# Designing a minibinder against an LprI-like domain

The surface this binder covers is mostly helical, with a short loop at the target's N-terminus, and it mixes hydrophobic patches with charged and polar side chains. It belongs to a lysozyme inhibitor LprI-like N-terminal domain-containing protein from Bradyrhizobium, and the sequence here may be just one domain of that protein.

Target: MRKPTAKETAAIRDCAARNADDLDAGERQCLFDLVVDPCANSKSSDAGKAVVVECYLVENSIWDALLNENYKSLLETVDDGQTAKARAMQRAWSAYRDTTCQFYDDKIQGSMSVTMHAACVTRESAQRAMPLKFFSRL

Starting minibinder, 91 residues: SDEKNRLFFLPITADEIKYDLIAYKDKDGKVILKIEYEDDDGNEIIKKKEIEKDENGEYIITDEVLEFMKENLKGVSLIEQYAKYILLFVN

Predicted starting complex, target first:
Amino acid sequence: MRKPTAKETAAIRDCAARNADDLDAGERQCLFDLVVDPCANSKSSDAGKAVVVECYLVENSIWDALLNENYKSLLETVDDGQTAKARAMQRAWSAYRDTTCQFYDDKIQGSMSVTMHAACVTRESAQRAMPLKFFSRL
Amino acid sequence: SDEKNRLFFLPITADEIKYDLIAYKDKDGKVILKIEYEDDDGNEIIKKKEIEKDENGEYIITDEVLEFMKENLKGVSLIEQYAKYILLFVN
Repeated sequence: MRKPTAKETAAIRDCAARNADDLDAGERQCLFDLVVDPCANSKSSDAGKAVVVECYLVENSIWDALLNENYKSLLETVDDGQTAKARAMQRAWSAYRDTTCQFYDDKIQGSMSVTMHAACVTRESAQRAMPLKFFSRL
Repeated sequence: SDEKNRLFFLPITADEIKYDLIAYKDKDGKVILKIEYEDDDGNEIIKKKEIEKDENGEYIITDEVLEFMKENLKGVSLIEQYAKYILLFVN
């Protein structure tokens, strides 16, 4: 399984930065369109399921790095009471991601559940990264 | 070196910790599951466990490997899906 390219990483990071003040636009413009879709458009066979999952997980790795950077930046801007709340927020988010994304495995029987789970964790990582940046700027 | 034969990589963020979950083939052809993270003191923690094959030569996730994952991915619930990712890329 490959690492994201510098081009893929820059595309997502630049998109998120351009949309830092508009979370709805950030999700519409930055999620999947820049990495997953170009990656998946070169895949057209059943032998490509691992490759399509790879496309999602490559994009997820970019969003995961970004969400952790934004979380660390947020913690630099808050007092001790706010730190405790931010930590509670992140624990609640990771638990929500795990249970929400697992529901695809519980509801969808068969090979599509793995792909949908990968898309789910990628979406959740993006949807966490962007609000954390927004919070750190307040 | 050991990472040039990487089969699988997934960062997982849980309980404020970023875990790197890696599967790779070592110089002897064994598939190794590696978990990397930074502890509260900033020390790099690396844990490794071999993934075994069944009688048909297919890689499997044994109960020992599941316990290894649970022990070293604290705060990650529902480990079974991540085990499915590992199997998808090693087989």

Every structure and every change in binding below comes from computation, with no laboratory measurement. Each variant is built on the best design so far, called the reference, and compared with it. Edits always refer to the binder.

Variant 1. What does K18R do in the binder's second strand? Prediction: affinity is expected to stay about the same. Lysine rests against target N68, while arginine forms a salt bridge with target D64. Trading one contact for the other brings no apparent gain, so K18 stays.

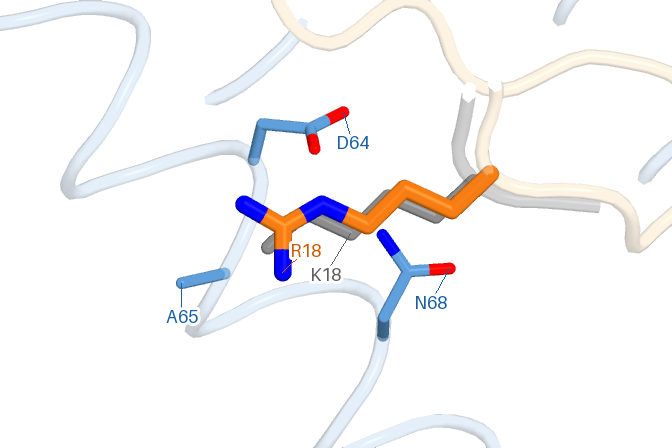
K18R near target D64, A65 and N68, with the old side chain in gray, the new one in orange and target residues in blue. These views use one predicted model apiece and draw its polar contacts as dashes; the text counts only contacts that most of the models share.

Variant 2. How does K84H fare in the second helix? Prediction: it is expected to reduce affinity. Lysine only grazes target D105, and histidine makes no lasting contact. The long, positive side chain may suit this acidic neighbor better than a short, mostly neutral one. The edit is dropped.

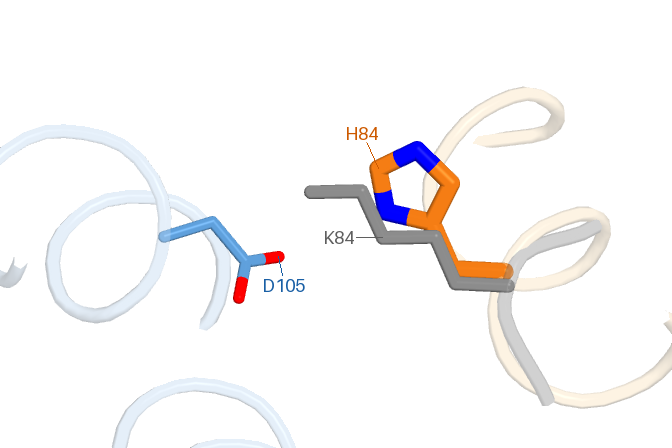
K84H beside target D105.

Variant 3. What about the loop edit E16W? Prediction: it is expected to enhance affinity. Glutamate hydrogen-bonds to target Y71 and forms salt bridges with target R87 and R91. Tryptophan lies against all three, and its broad ring plausibly suits the flat faces of tyrosine and arginine. The arginines also find new partners, pairing with binder D40 and D15 respectively. This variant becomes the reference.

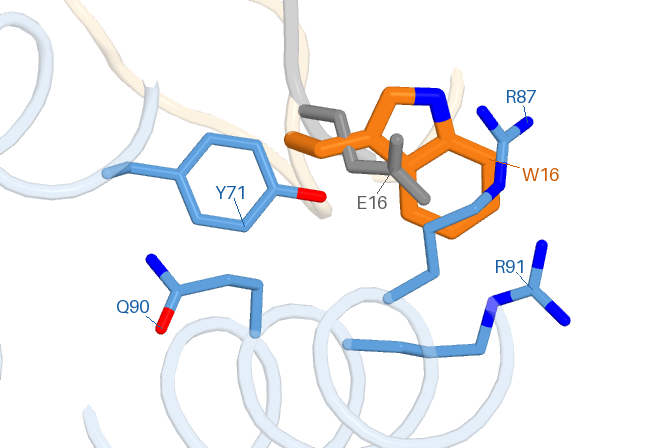
E16W among target Y71, R87, Q90 and R91.

Variant 4. How does L78N, in another loop, compare? Prediction: this edit is expected to enhance affinity. Leucine sits against target Q102. Asparagine keeps that contact, adds target D98 and hydrogen-bonds to target H117, suggesting that an amide fits these polar surroundings better than a hydrocarbon. N78 joins W16 in the reference.

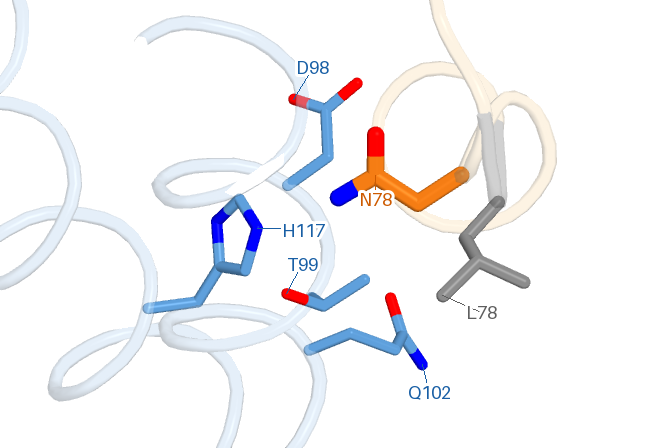
L78N with target D98, T99, Q102 and H117.

Variant 5. What follows from Q81H in the second helix? Prediction: it is expected to reduce affinity sharply. Glutamine simply leans on target H117, whereas histidine also hydrogen-bonds to it and to target D105. Meanwhile, binder N78 and Y85 lose their own hydrogen bonds to H117. That disruption may contribute in this model, though it need not be the cause. Q81 stays.

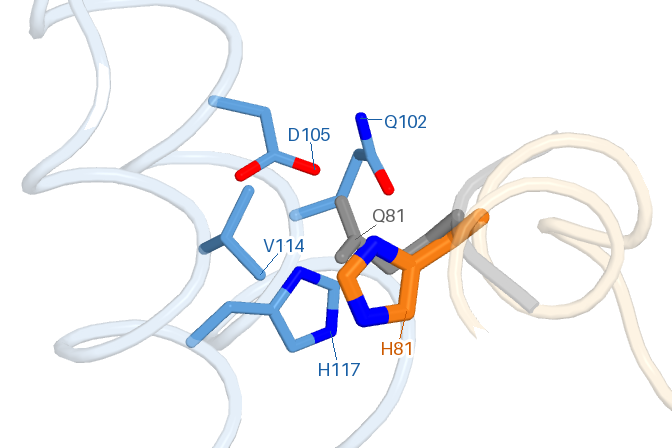
Q81H with target Q102, D105, V114 and H117.

Variant 6. What happens with W16E, which restores the original loop residue? Prediction: a large reduction in affinity is expected. Glutamate regains its hydrogen bond to target Y71 and salt bridges to target R87 and R91, while binder D15 and D40 lose their salt bridges. The aromatic ring again appears to be the better partner, and W16 is retained.

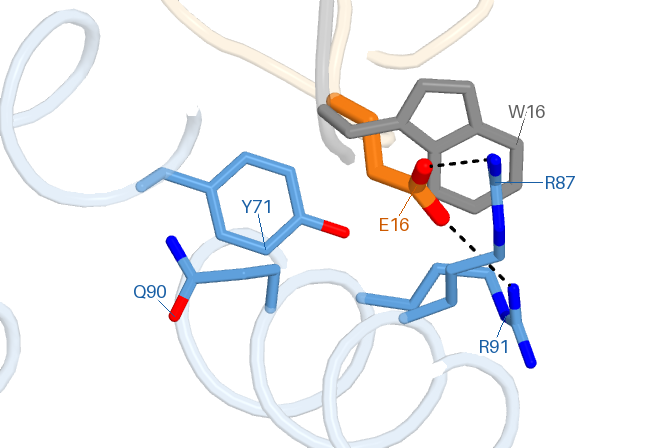
W16E among target Y71, R87, Q90 and R91.

Variant 7. Where does T13F, in the first strand, leave the design? Prediction: it is expected to reduce affinity. Threonine hydrogen-bonds to target D64 and N68 while touching target L67 and W93. Phenylalanine reaches further, to target Y71 and Q90, but cannot make those side-chain hydrogen bonds. Binder L10 and Y85 also lose touch with target L57, so the bulk may disturb the fit. T13 stays.

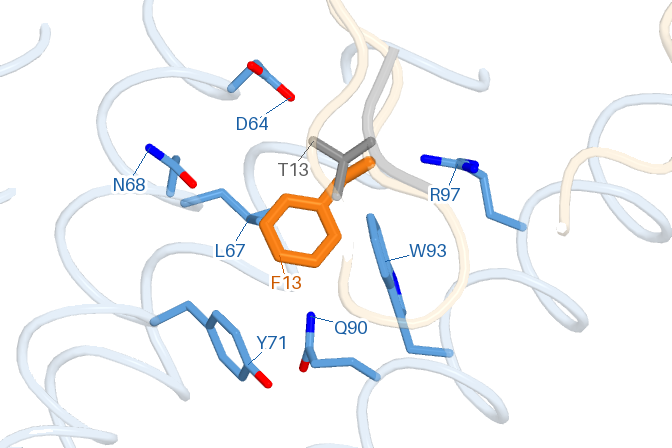
T13F with target D64, L67, N68, Y71, Q90, W93 and R97.

Variant 8. What do F9I, D40A and Q81M do together? Prediction: little change in affinity is expected. In the first strand, isoleucine touches target K3 as phenylalanine does. Alanine gives up a loop's salt bridge to target R87, and methionine extends position 81's contacts from target H117 to D105 and V114. The effects may be small or may cancel. None of these edits is kept.

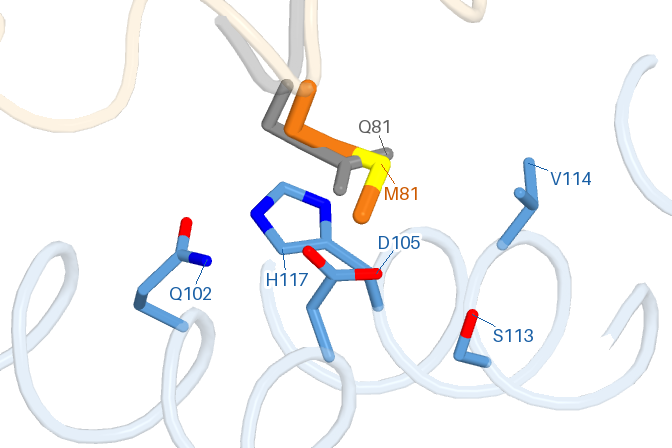
Q81M with target Q102, D105, S113, V114 and H117.

Variant 9. How about L10M, D15Y and K18S? Prediction: the combination is expected to enhance affinity. In the first strand, methionine keeps leucine's contact with target L57 and also reaches target V121. In the loop, tyrosine gives up aspartate's salt bridge to target R91 but lies against R91 and S94, and its backbone gains a hydrogen bond to target Q90. Serine hydrogen-bonds to target D64, which lysine holds by a salt bridge in the reference. Broader packing may help, but no single edit can be credited. All three are carried forward.

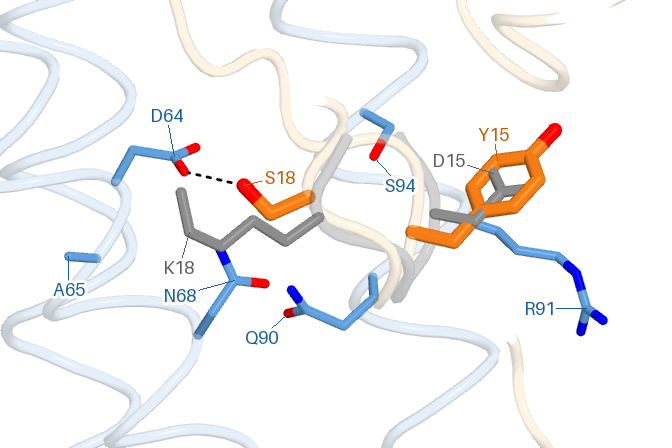
D15Y and K18S with target D64, A65, N68, Q90, R91 and S94.

Variant 10. What does Q81H do on this updated reference? Prediction: it is expected to reduce affinity. Histidine again adds hydrogen bonds to target D105 and H117, this time without costing neighboring residues their contacts. The contacts do not explain the decline, and the edit is set aside.

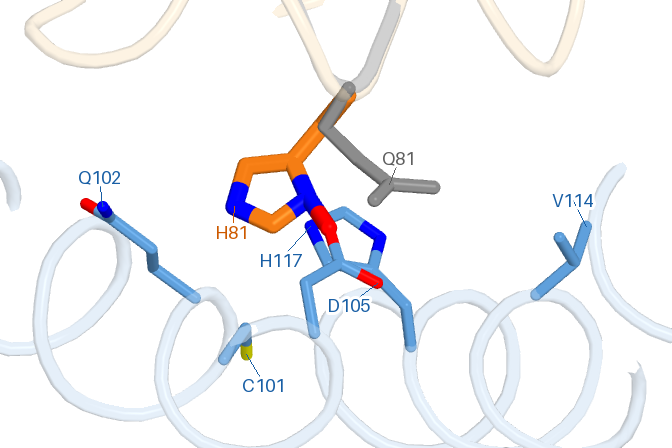
Q81H with target C101, Q102, D105, V114 and H117.

Variant 11. And Q81H together with the loop edits S1D and E58K? Prediction: the trio is expected to reduce affinity. Binder positions 1 and 58 make no stable target contact before or after, and H81 bonds to target D105 and H117 as before. The result resembles Q81H alone, and the reference stands.

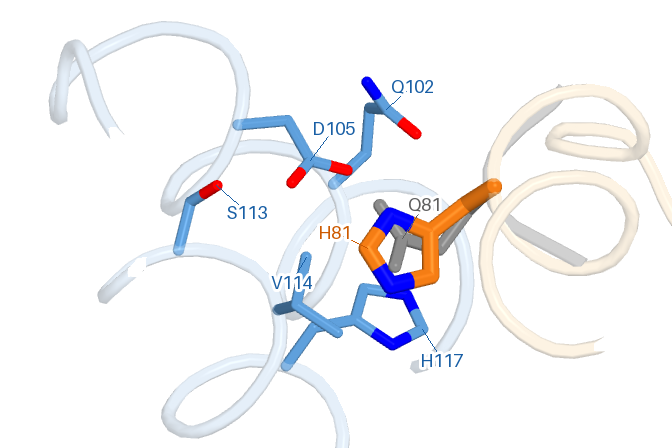
Q81H with target Q102, D105, S113, V114 and H117.

Variant 12. What is the effect of Y85S in the second helix? Prediction: a reduction in affinity is expected. Tyrosine covers target V53, V114, H117 and A118, hydrogen-bonding to H117 and the backbone of A118. Serine only brushes V114 and H117. It keeps a hydroxyl but probably lacks the reach to fill this largely hydrophobic site. Y85 stays.

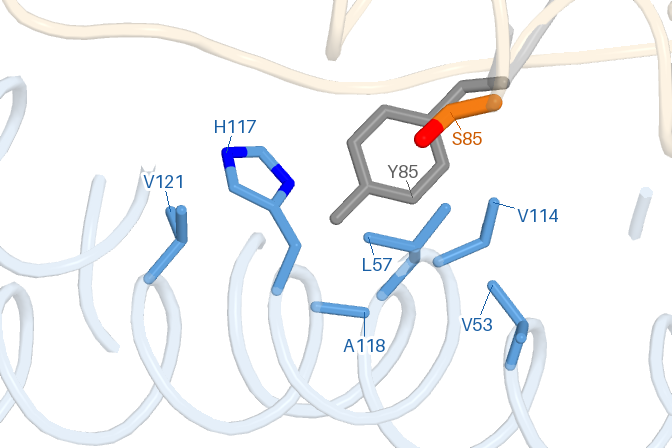
Y85S with target V53, L57, V114, H117, A118 and V121.

Variant 13. How do L66F, K74P and Q81H fare as a set? Prediction: affinity is expected to be roughly unchanged. Binder positions 66, in the first helix, and 74, in a loop, have no persistent target contact either way. H81 makes its usual hydrogen bonds and also touches target V114. The other edits might offset the histidine indirectly, but the contacts cannot settle that. The set is not adopted.

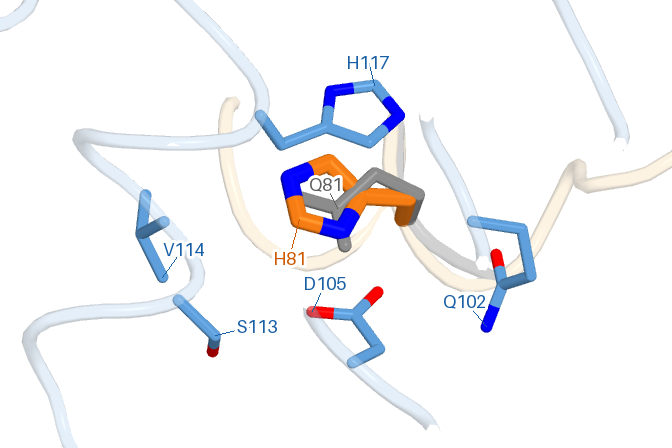
Q81H near target Q102, D105, S113, V114 and H117.

Variant 14. What does the loop edit S77L change? Prediction: it is expected to leave affinity about where it is. Serine hydrogen-bonds to target D98 through both side chain and backbone. Leucine keeps the backbone bond and nestles against target A95 and D98, apparently an even trade. S77 remains.

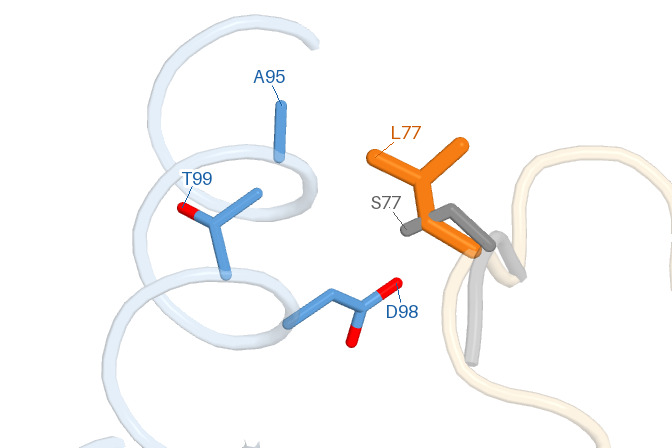
S77L with target A95, D98 and T99.

Variant 15. What comes of combining E58K, L66F and Q81H? Prediction: this set is expected to reduce affinity greatly. Binder positions 58 and 66 still make no steady target contact, and H81 again bonds to target D105 and H117. Binder M10 loses target V121, but the contacts do not clearly account for so large a drop. The reference is unchanged.

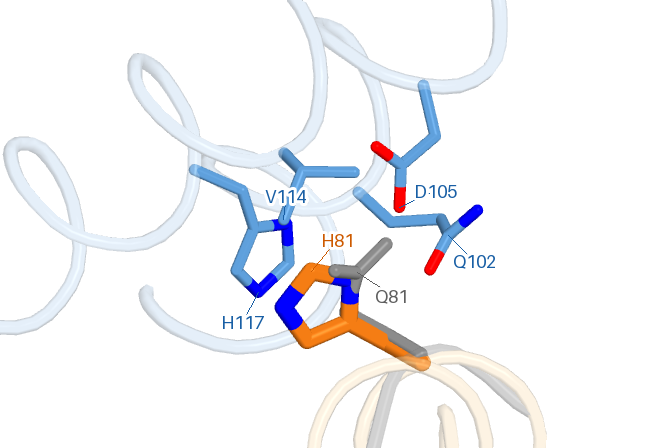
Q81H beside target Q102, D105, V114 and H117.

Variant 16. How does F8Y do in the first strand? Prediction: it is expected to reduce affinity. Both rings only skim target M1 and L57, and the added hydroxyl finds no target partner. The contacts offer no clear explanation, and F8 stays.

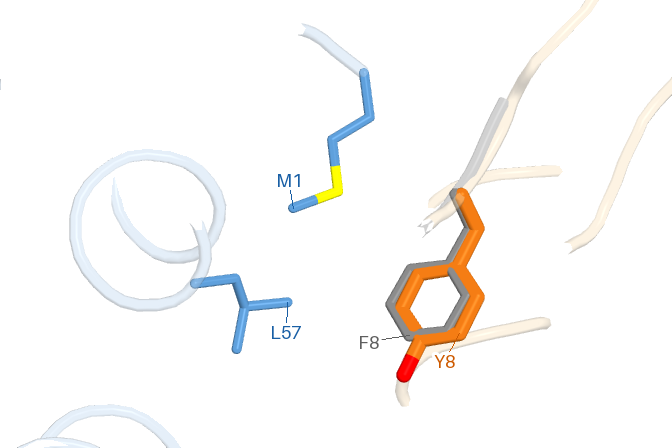
F8Y near target M1 and L57.

The best design overall is variant 9, carrying L10M, D15Y, E16W, K18S and L78N. It is expected to have much higher affinity than the starting binder, and its interface is modelled with confidence.

Final design: SDEKNRLFFMPITAYWISYDLIAYKDKDGKVILKIEYEDDDGNEIIKKKEIEKDENGEYIITDEVLEFMKENLKGVSNIEQYAKYILLFVN

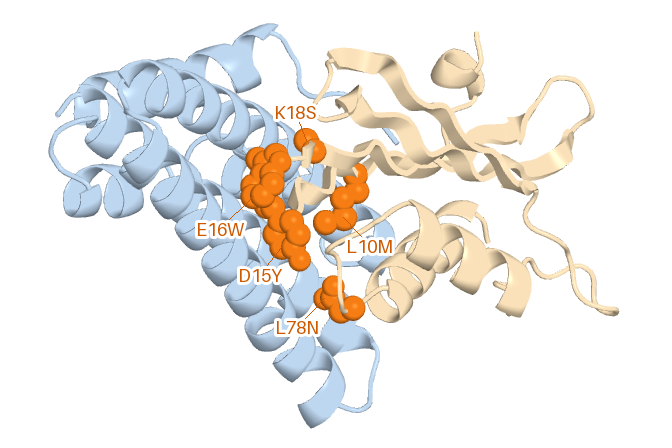
The final complex, with the target in pale blue, the binder in pale orange and side chains that differ from the start as orange spheres.

So what does this target want? The predictions favor large side chains on two patches: binder W16 against target Y71, R87 and R91, and binder Y85 against target V53, V114, H117 and A118. Binder L88 and F89 add hydrophobic cover over target A50 and V53, though neither is varied here. Binder M10, Y15 and S18 are favored as a group.

Elsewhere, the predictions favor polar side chains: binder T13 for target D64 and N68, N78 for target H117, and K84, which forms a salt bridge with target D105 in the final model. Binder position 77 accepts serine or leucine, both keeping a backbone bond to target D98.

On the binder, the predictions argue against glutamate at 16, phenylalanine at 13, serine at 85, tyrosine at 8 and histidine at 84. Histidine at 81 is also best avoided: despite its extra hydrogen bonds, no variant carrying it is expected to enhance affinity.